# Fitting an antibody to the HscB J domain

The surface this antibody covers is mostly helical, with hydrophobic side chains set among charged and polar ones. It belongs to the J domain of the co-chaperone HscB homolog from Aeromonas salmonicida.

Target sequence: NHFELFGLVEGFELDTRKLADTYRQLQTQFHPDRFATAPEREQLVAVQRAAQINDAYTTLKTPLRRAEYLLSL

Starting antibody Fv, heavy and light variable domains: VH: EVQLVQSGAEVKKPGSSVKVSCKASGYTFNFYDISWVRQAPGQGLEWMGEIILLLDLTHYAQKFQGRVTITADESTSTAYMELSSLRSEDTAVYYCARPNPILKEFNYWGQGTLVTVSS VL: NFMLTQPHSVSESPGKTVTISCTRSSGSIGDNFVQWYQQRPGSAPTTVIYLTTDRPSGVPDRFSGSIDSSSNSASLTISGLKTEDEADYYCQSHDYNLSAVVFGGGTKLTVL

All structures and binding outcomes here come from computation, not experiment. Numbering runs sequentially along each chain, and residues marked heavy or light belong to the antibody. Each candidate is made from and compared with the incumbent, the best design so far.

## Candidate 1

Is predicted binding worse after heavy L55V and T58I? No, it is about the same, and the starting design stays the incumbent.

In CDR-H2, heavy Leu55 rests against target Val45 and Gln48, while the shorter valine meets target Leu44. Heavy Thr58's backbone hydrogen bond to target Arg41 disappears, but heavy Asp56 supplies one instead. These exchanges may cancel out.

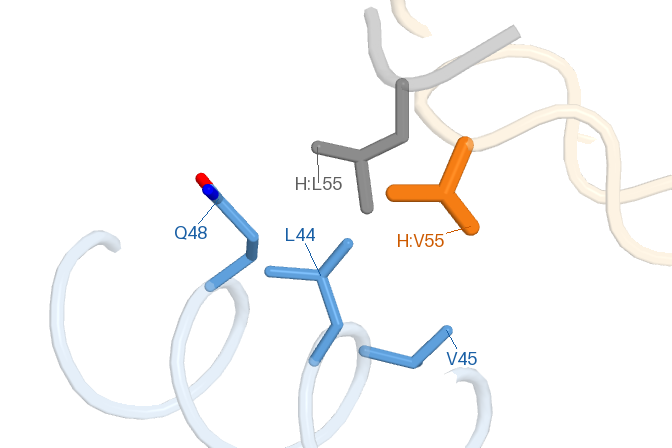
Heavy L55V, with the old side chain gray, the new one orange, and target Leu44, Val45 and Gln48 blue. Throughout, dashed lines are the polar contacts of just the one model drawn; the description keeps to bonds found in a majority of the models.

## Candidate 2

What happens to binding with heavy I52L and light L51R, H94Y and Y96S? It is predicted to deteriorate, so none is kept.

In the incumbent, heavy Ile52 lies against target Val45, and light Tyr96 contacts target Gln29, Phe30 and Phe35. Light Leu51 and His94 only graze the target. The candidate cannot be placed reliably, so its contacts are unknown and no single change can be blamed.

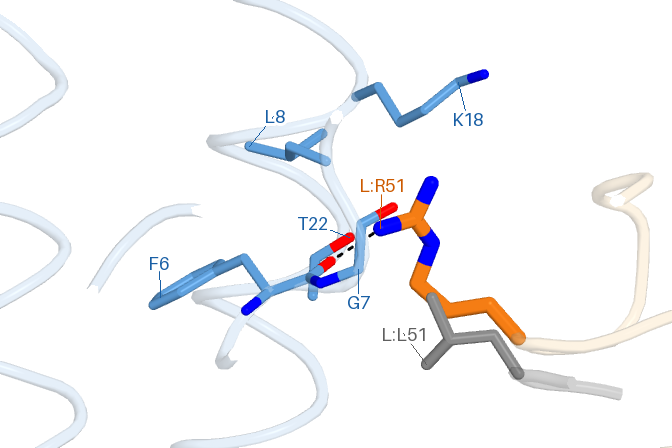
Light L51R near target Phe6, Gly7, Leu8, Lys18 and Thr22.

## Candidate 3

Does heavy Y32T weaken or strengthen the predicted grip? It weakens it, and the change is dropped.

Heavy Tyr32, in CDR-H1, hydrogen-bonds to target Glu4 and the backbone of target Asn1. Threonine also has a hydroxyl but is probably too short to reach them, though no dependable model confirms this.

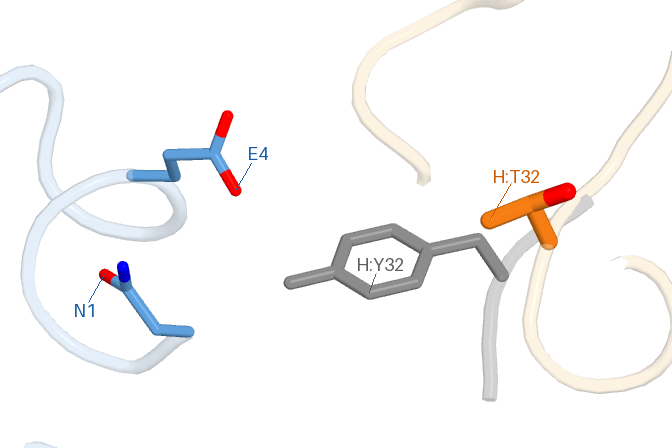
Heavy Y32T beside target Asn1 and Glu4.

## Candidate 4

Does the antibody bind worse after heavy L57V and light D54E, H94R and Y96S? No, it is predicted to bind better, and becomes the incumbent.

Heavy Val57 settles against target Arg41 and Val45, which leucine only brushes. Light Glu54 keeps the salt bridge to target Lys18. In CDR-L3, light Ser96 gives up tyrosine's hold on target Gln29, Phe30 and Phe35, and light Arg94 has no stable contact where histidine grazes target Gln29.

Nearby, light Asp31 and Asn32 gain hydrogen bonds to target Arg34, and light Leu98 meets target Phe30, while heavy His59 and light Ser99 lose contacts with target Glu42. The light loops may be settling into a better fit, but the gain belongs to the changes as a group.

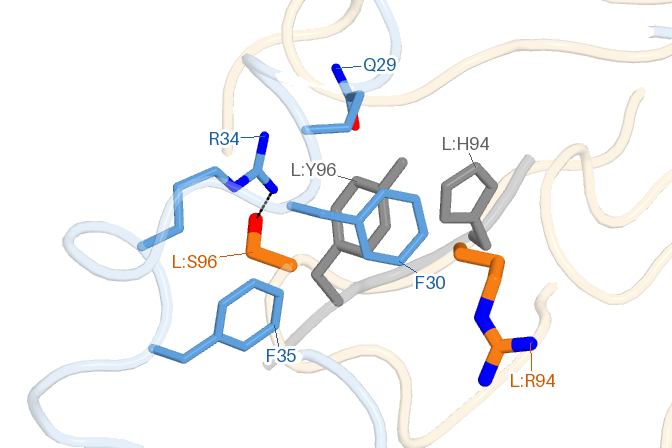
Light Y96S and H94R with target Gln29, Phe30, Arg34 and Phe35.

## Candidate 5

What happens to binding with heavy T58W and Y108N? It is expected to stay level, and the incumbent stands.

Tryptophan loses heavy Thr58's backbone hydrogen bond to target Arg41 and merely skims that residue. Heavy position 108 hardly reaches target Glu4 with either side chain. Both positions seem peripheral.

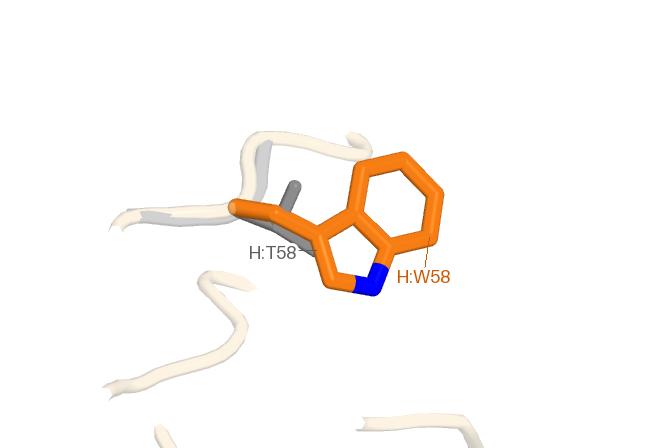
Heavy T58W, with no target residue near enough to draw.

## Candidate 6

Do heavy D33E, R98K and L103F with light N97S weaken or strengthen the modelled grip? They weaken it greatly and are discarded.

Heavy Asp33 and Arg98 form salt bridges with target Arg49 and Glu4, respectively, while heavy Leu103 and light Asn97 make only glancing contacts. No reliable complex emerges. The charges are preserved, so salt-bridge geometry may matter, although the other changes could also be responsible.

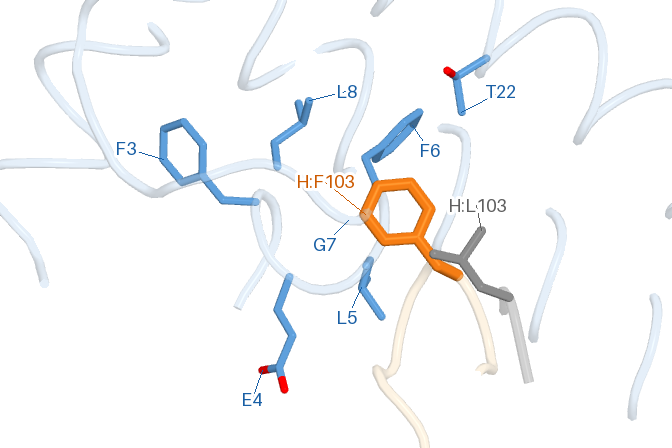
Heavy L103F laid onto the incumbent's pose, near target Phe3 through Leu8 and Thr22.

## Candidate 7

Is predicted binding worse after heavy P101S? Yes, far worse, so proline stays.

Heavy Pro101, in CDR-H3, sits against target Leu5, and its backbone hydrogen-bonds to target Arg49. The serine variant has no trustworthy placement. Proline probably provides both a nonpolar surface and a constraint on loop shape that serine lacks.

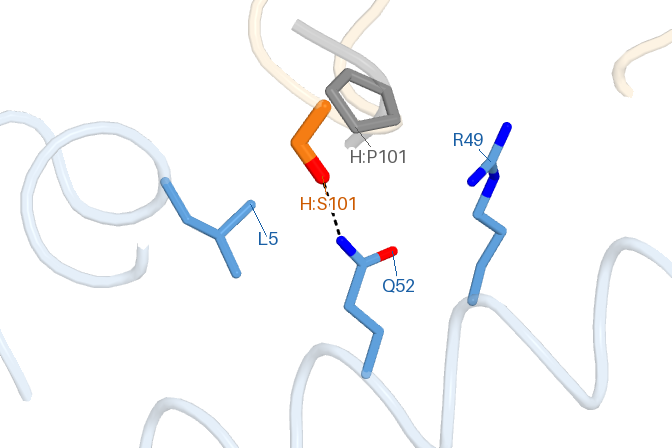
Heavy P101S with target Leu5, Arg49 and Gln52.

## Candidate 8

What happens to binding with heavy T58I alone? It is predicted to stay level, and the change is not kept.

The backbone hydrogen bond to target Arg41 disappears, and isoleucine finds no lasting contact. Together with candidates 1 and 5, this suggests that the bond contributes little.

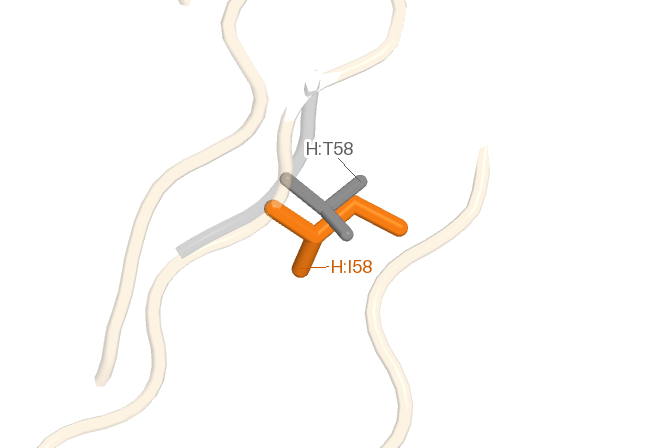
Heavy T58I, with no target residue within drawing range.

## Candidate 9

Does light F33Y loosen or tighten the predicted grip? It loosens it sharply, so phenylalanine remains.

Light Phe33, in CDR-L1, lies across target Gln25, Leu26 and Gln29. Tyrosine adds only a hydroxyl, yet the complex can no longer be modelled with confidence. The site may lack room for that group, or bury it without a hydrogen-bond partner.

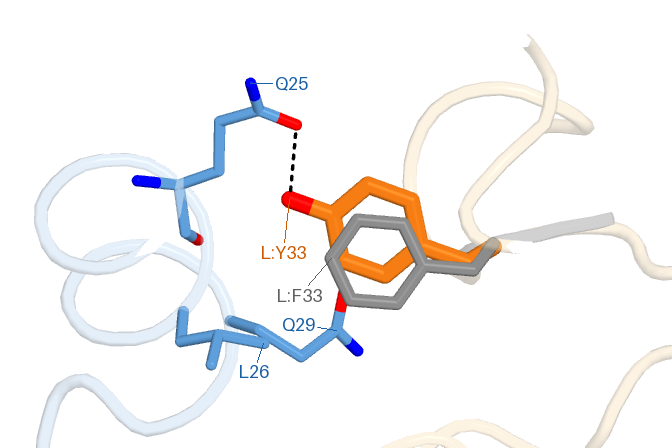
Light F33Y against target Gln25, Leu26 and Gln29.

## Candidate 10

Does the antibody bind worse after heavy D33P? Yes, far worse in the prediction, and the incumbent holds.

Proline cannot make heavy Asp33's salt bridge to target Arg49, and it may also distort CDR-H1. Without a dependable structure, these effects cannot be separated.

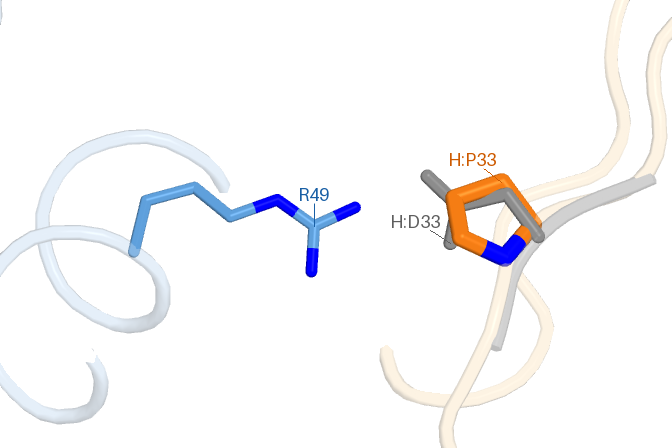
Heavy D33P overlaid on the incumbent's pose beside target Arg49.

## Candidate 11

What happens to binding with light D31F, E54W, S96M and N97R? Computed binding deteriorates severely, and all are dropped.

Light Asp31 hydrogen-bonds through its backbone to target Gln29 and Arg34, and light Glu54 pairs with target Lys18. Light Ser96 and Asn97 make only faint contact. Losing the salt bridge and adding bulk are both plausible causes, but no convincing complex is available to distinguish them.

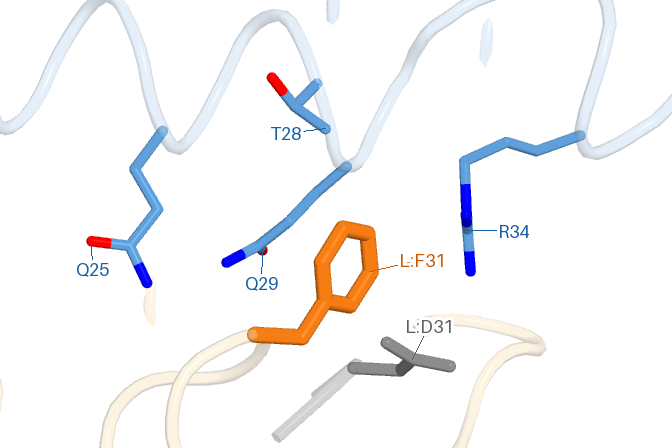
Light D31F near target Gln25, Thr28, Gln29 and Arg34.

## Candidate 12

Do heavy R98N, I102W and L103S with light L51N weaken or strengthen the expected grip? They weaken it greatly, and none goes forward.

Heavy Ile102 nestles among target Leu5, Leu26, Arg49 and Ile53, where tryptophan may not fit. Heavy R98N also removes the charge that pairs with target Glu4. Heavy Leu103 and light Leu51 have little contact to lose. The candidate's placement is uncertain, as is each change's share of the loss.

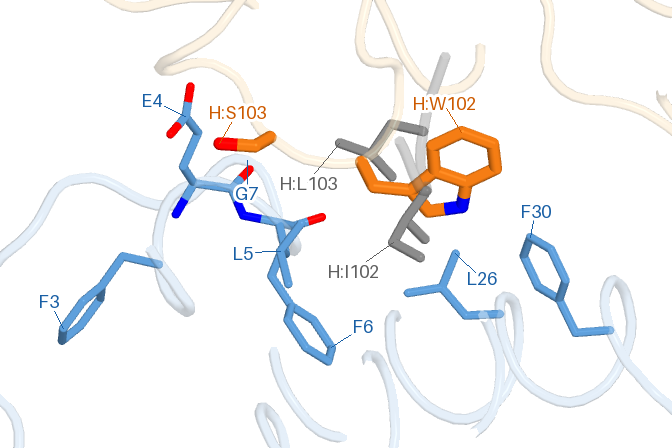
Heavy I102W and L103S laid onto the incumbent's pose, near target Phe3 through Gly7, Leu26 and Phe30.

## Candidate 13

Is predicted binding worse after heavy R98L alone? Yes, far worse, so arginine stays.

Leucine cannot reproduce heavy Arg98's salt bridge with target Glu4, and no reliable complex results. This isolates a position also changed in candidates 6 and 12. Since the lysine-bearing candidate fares badly too, arginine's reach and shape may count alongside its charge.

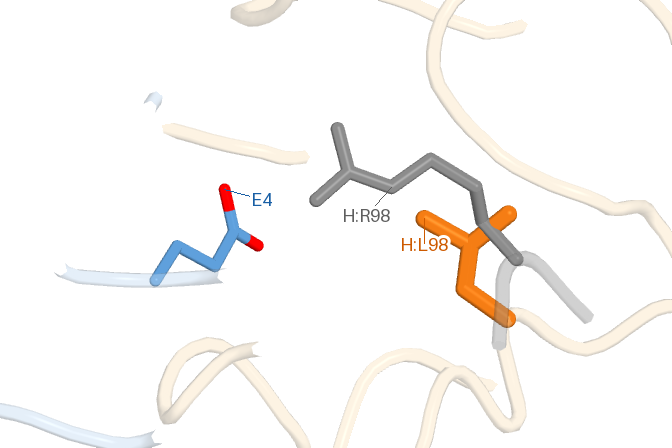
Heavy R98L overlaid on the incumbent's pose beside target Glu4.

## Candidate 14

What happens to binding with heavy F31N and V57L? It is predicted to improve, and both enter the incumbent.

Heavy position 31 has no persistent target contact before or after. Heavy Leu57, the starting residue, keeps valine's contact with target Arg41 but not Val45. Elsewhere, heavy Ile102 gains contact with target Gln52, and light Asn32 loses its hydrogen bond to target Arg34. These mixed shifts do not explain the improvement.

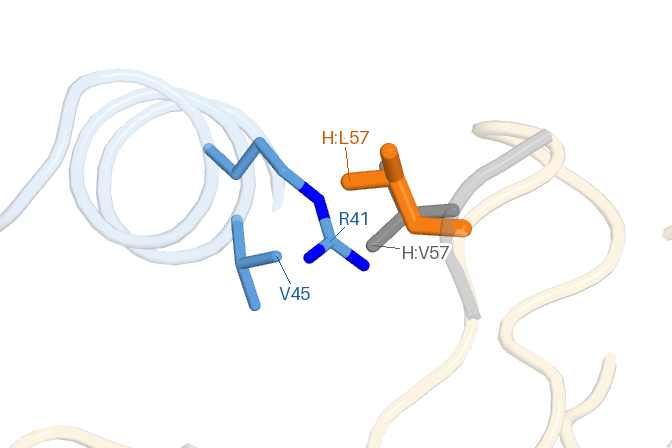
Heavy V57L with target Arg41 and Val45.

## Candidate 15

Does light E54D weaken or strengthen the modelled grip? It strengthens it, and this return to the starting residue is kept.

Both acids form a salt bridge from CDR-L2 to target Lys18, and glutamate also leans against that lysine. The shorter aspartate may hold the charge pair with less loss of flexibility, though the contacts alone show no advantage.

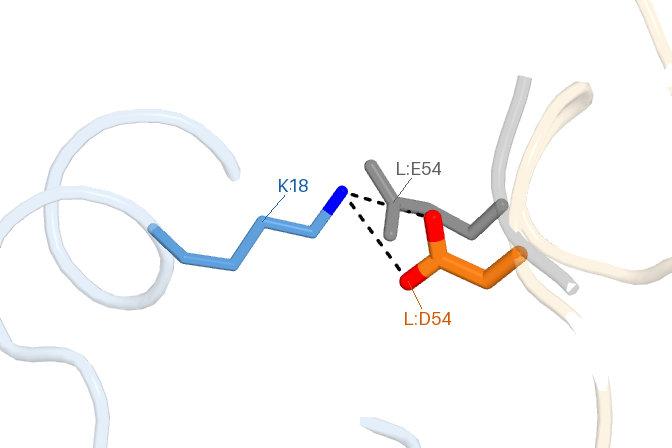
Light E54D beside target Lys18.

## Candidate 16

Does the antibody bind worse after heavy L103W? Yes, predicted binding is worse, and leucine stays.

Heavy Leu103 now rests on target Leu26, whereas tryptophan meets target Leu5 and Phe6. Neighbouring heavy Ile102 trades target Gln52 for Phe30. The large ring appears to shift CDR-H3 into a less favorable fit.

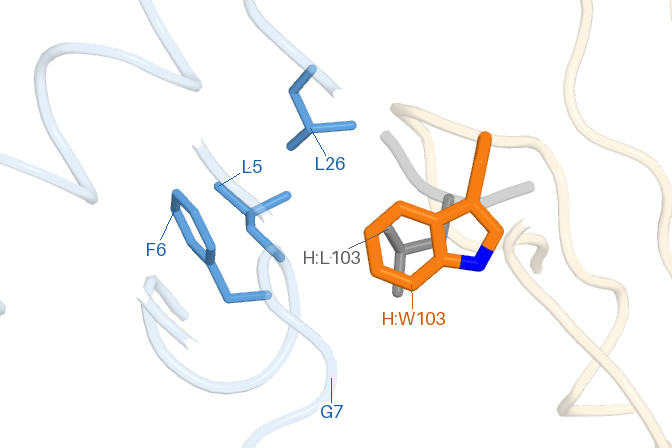
Heavy L103W with target Leu5, Phe6, Gly7 and Leu26.

## Candidate 17

What happens to binding with heavy I102L? It is predicted to improve, making this candidate the incumbent.

Leucine keeps isoleucine's contacts with target Leu5, Leu26, Arg49 and Ile53, but loses Gln52. Light Tyr50 gains a hydrogen bond to target Lys18. Leucine and isoleucine are the same size, so the different branching may let the antibody seat better.

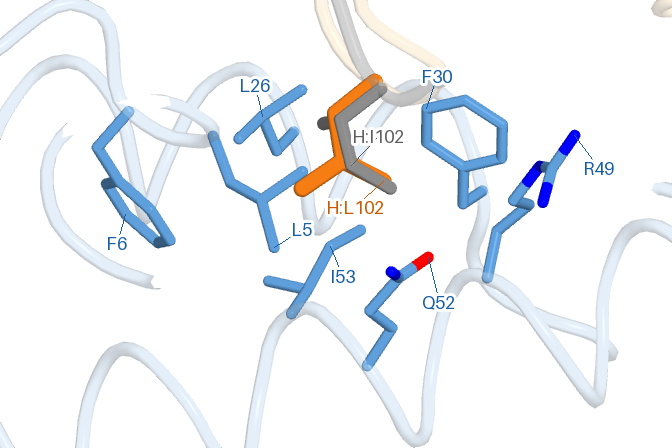
Heavy I102L among target Leu5, Leu26, Arg49, Gln52 and Ile53.

## What the predictions favor

Candidate 17 is the best design overall, with far better predicted binding than the start and a confidently modelled interface. It differs from the start by heavy F31N and I102L and light H94R and Y96S.

Final sequence: VH: EVQLVQSGAEVKKPGSSVKVSCKASGYTFNNYDISWVRQAPGQGLEWMGEIILLLDLTHYAQKFQGRVTITADESTSTAYMELSSLRSEDTAVYYCARPNPLLKEFNYWGQGTLVTVSS VL: NFMLTQPHSVSESPGKTVTISCTRSSGSIGDNFVQWYQQRPGSAPTTVIYLTTDRPSGVPDRFSGSIDSSSNSASLTISGLKTEDEADYYCQSRDSNLSAVVFGGGTKLTVL

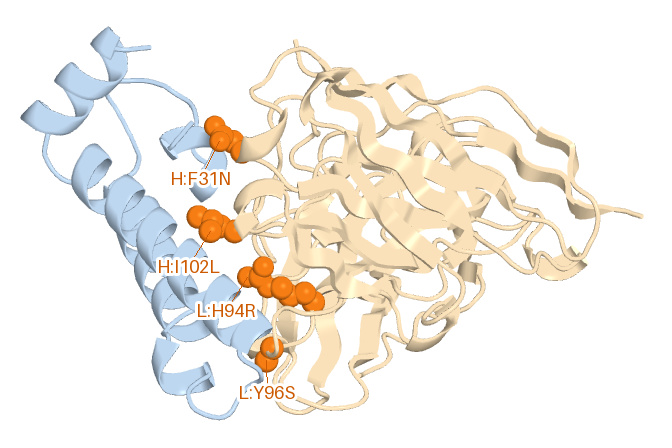
The whole final complex, with the target pale blue, the antibody pale orange, and side chains that differ from the start as orange spheres.

The predictions favor a compact, nonpolar CDR-H3 tip against target Leu5, Leu26 and Ile53: proline at heavy 101 and leucine at heavy 102 and 103. Beside it, target Gln25, Leu26 and Gln29 prefer the plain aromatic ring of light Phe33.

Around this core, they favor matched charges: heavy Asp33 for target Arg49, heavy Arg98 for target Glu4, and light Asp54, in preference to glutamate, for target Lys18. Tyrosine is preferred to threonine at heavy 32, although its starting hydrogen bonds are not among the final contacts.

In the final CDR-L3, light Arg94 hydrogen-bonds to target Gln29 and lies against Phe30, while light Leu98 covers target Phe30, Phe35, Val45 and Ala46. Neither position is tested alone. Heavy 58 tolerates quite different side chains.

The predictions argue against removing the heavy-chain salt bridges, putting serine at heavy 101, crowding the CDR-H3 tip with tryptophan, or adding a hydroxyl to light Phe33.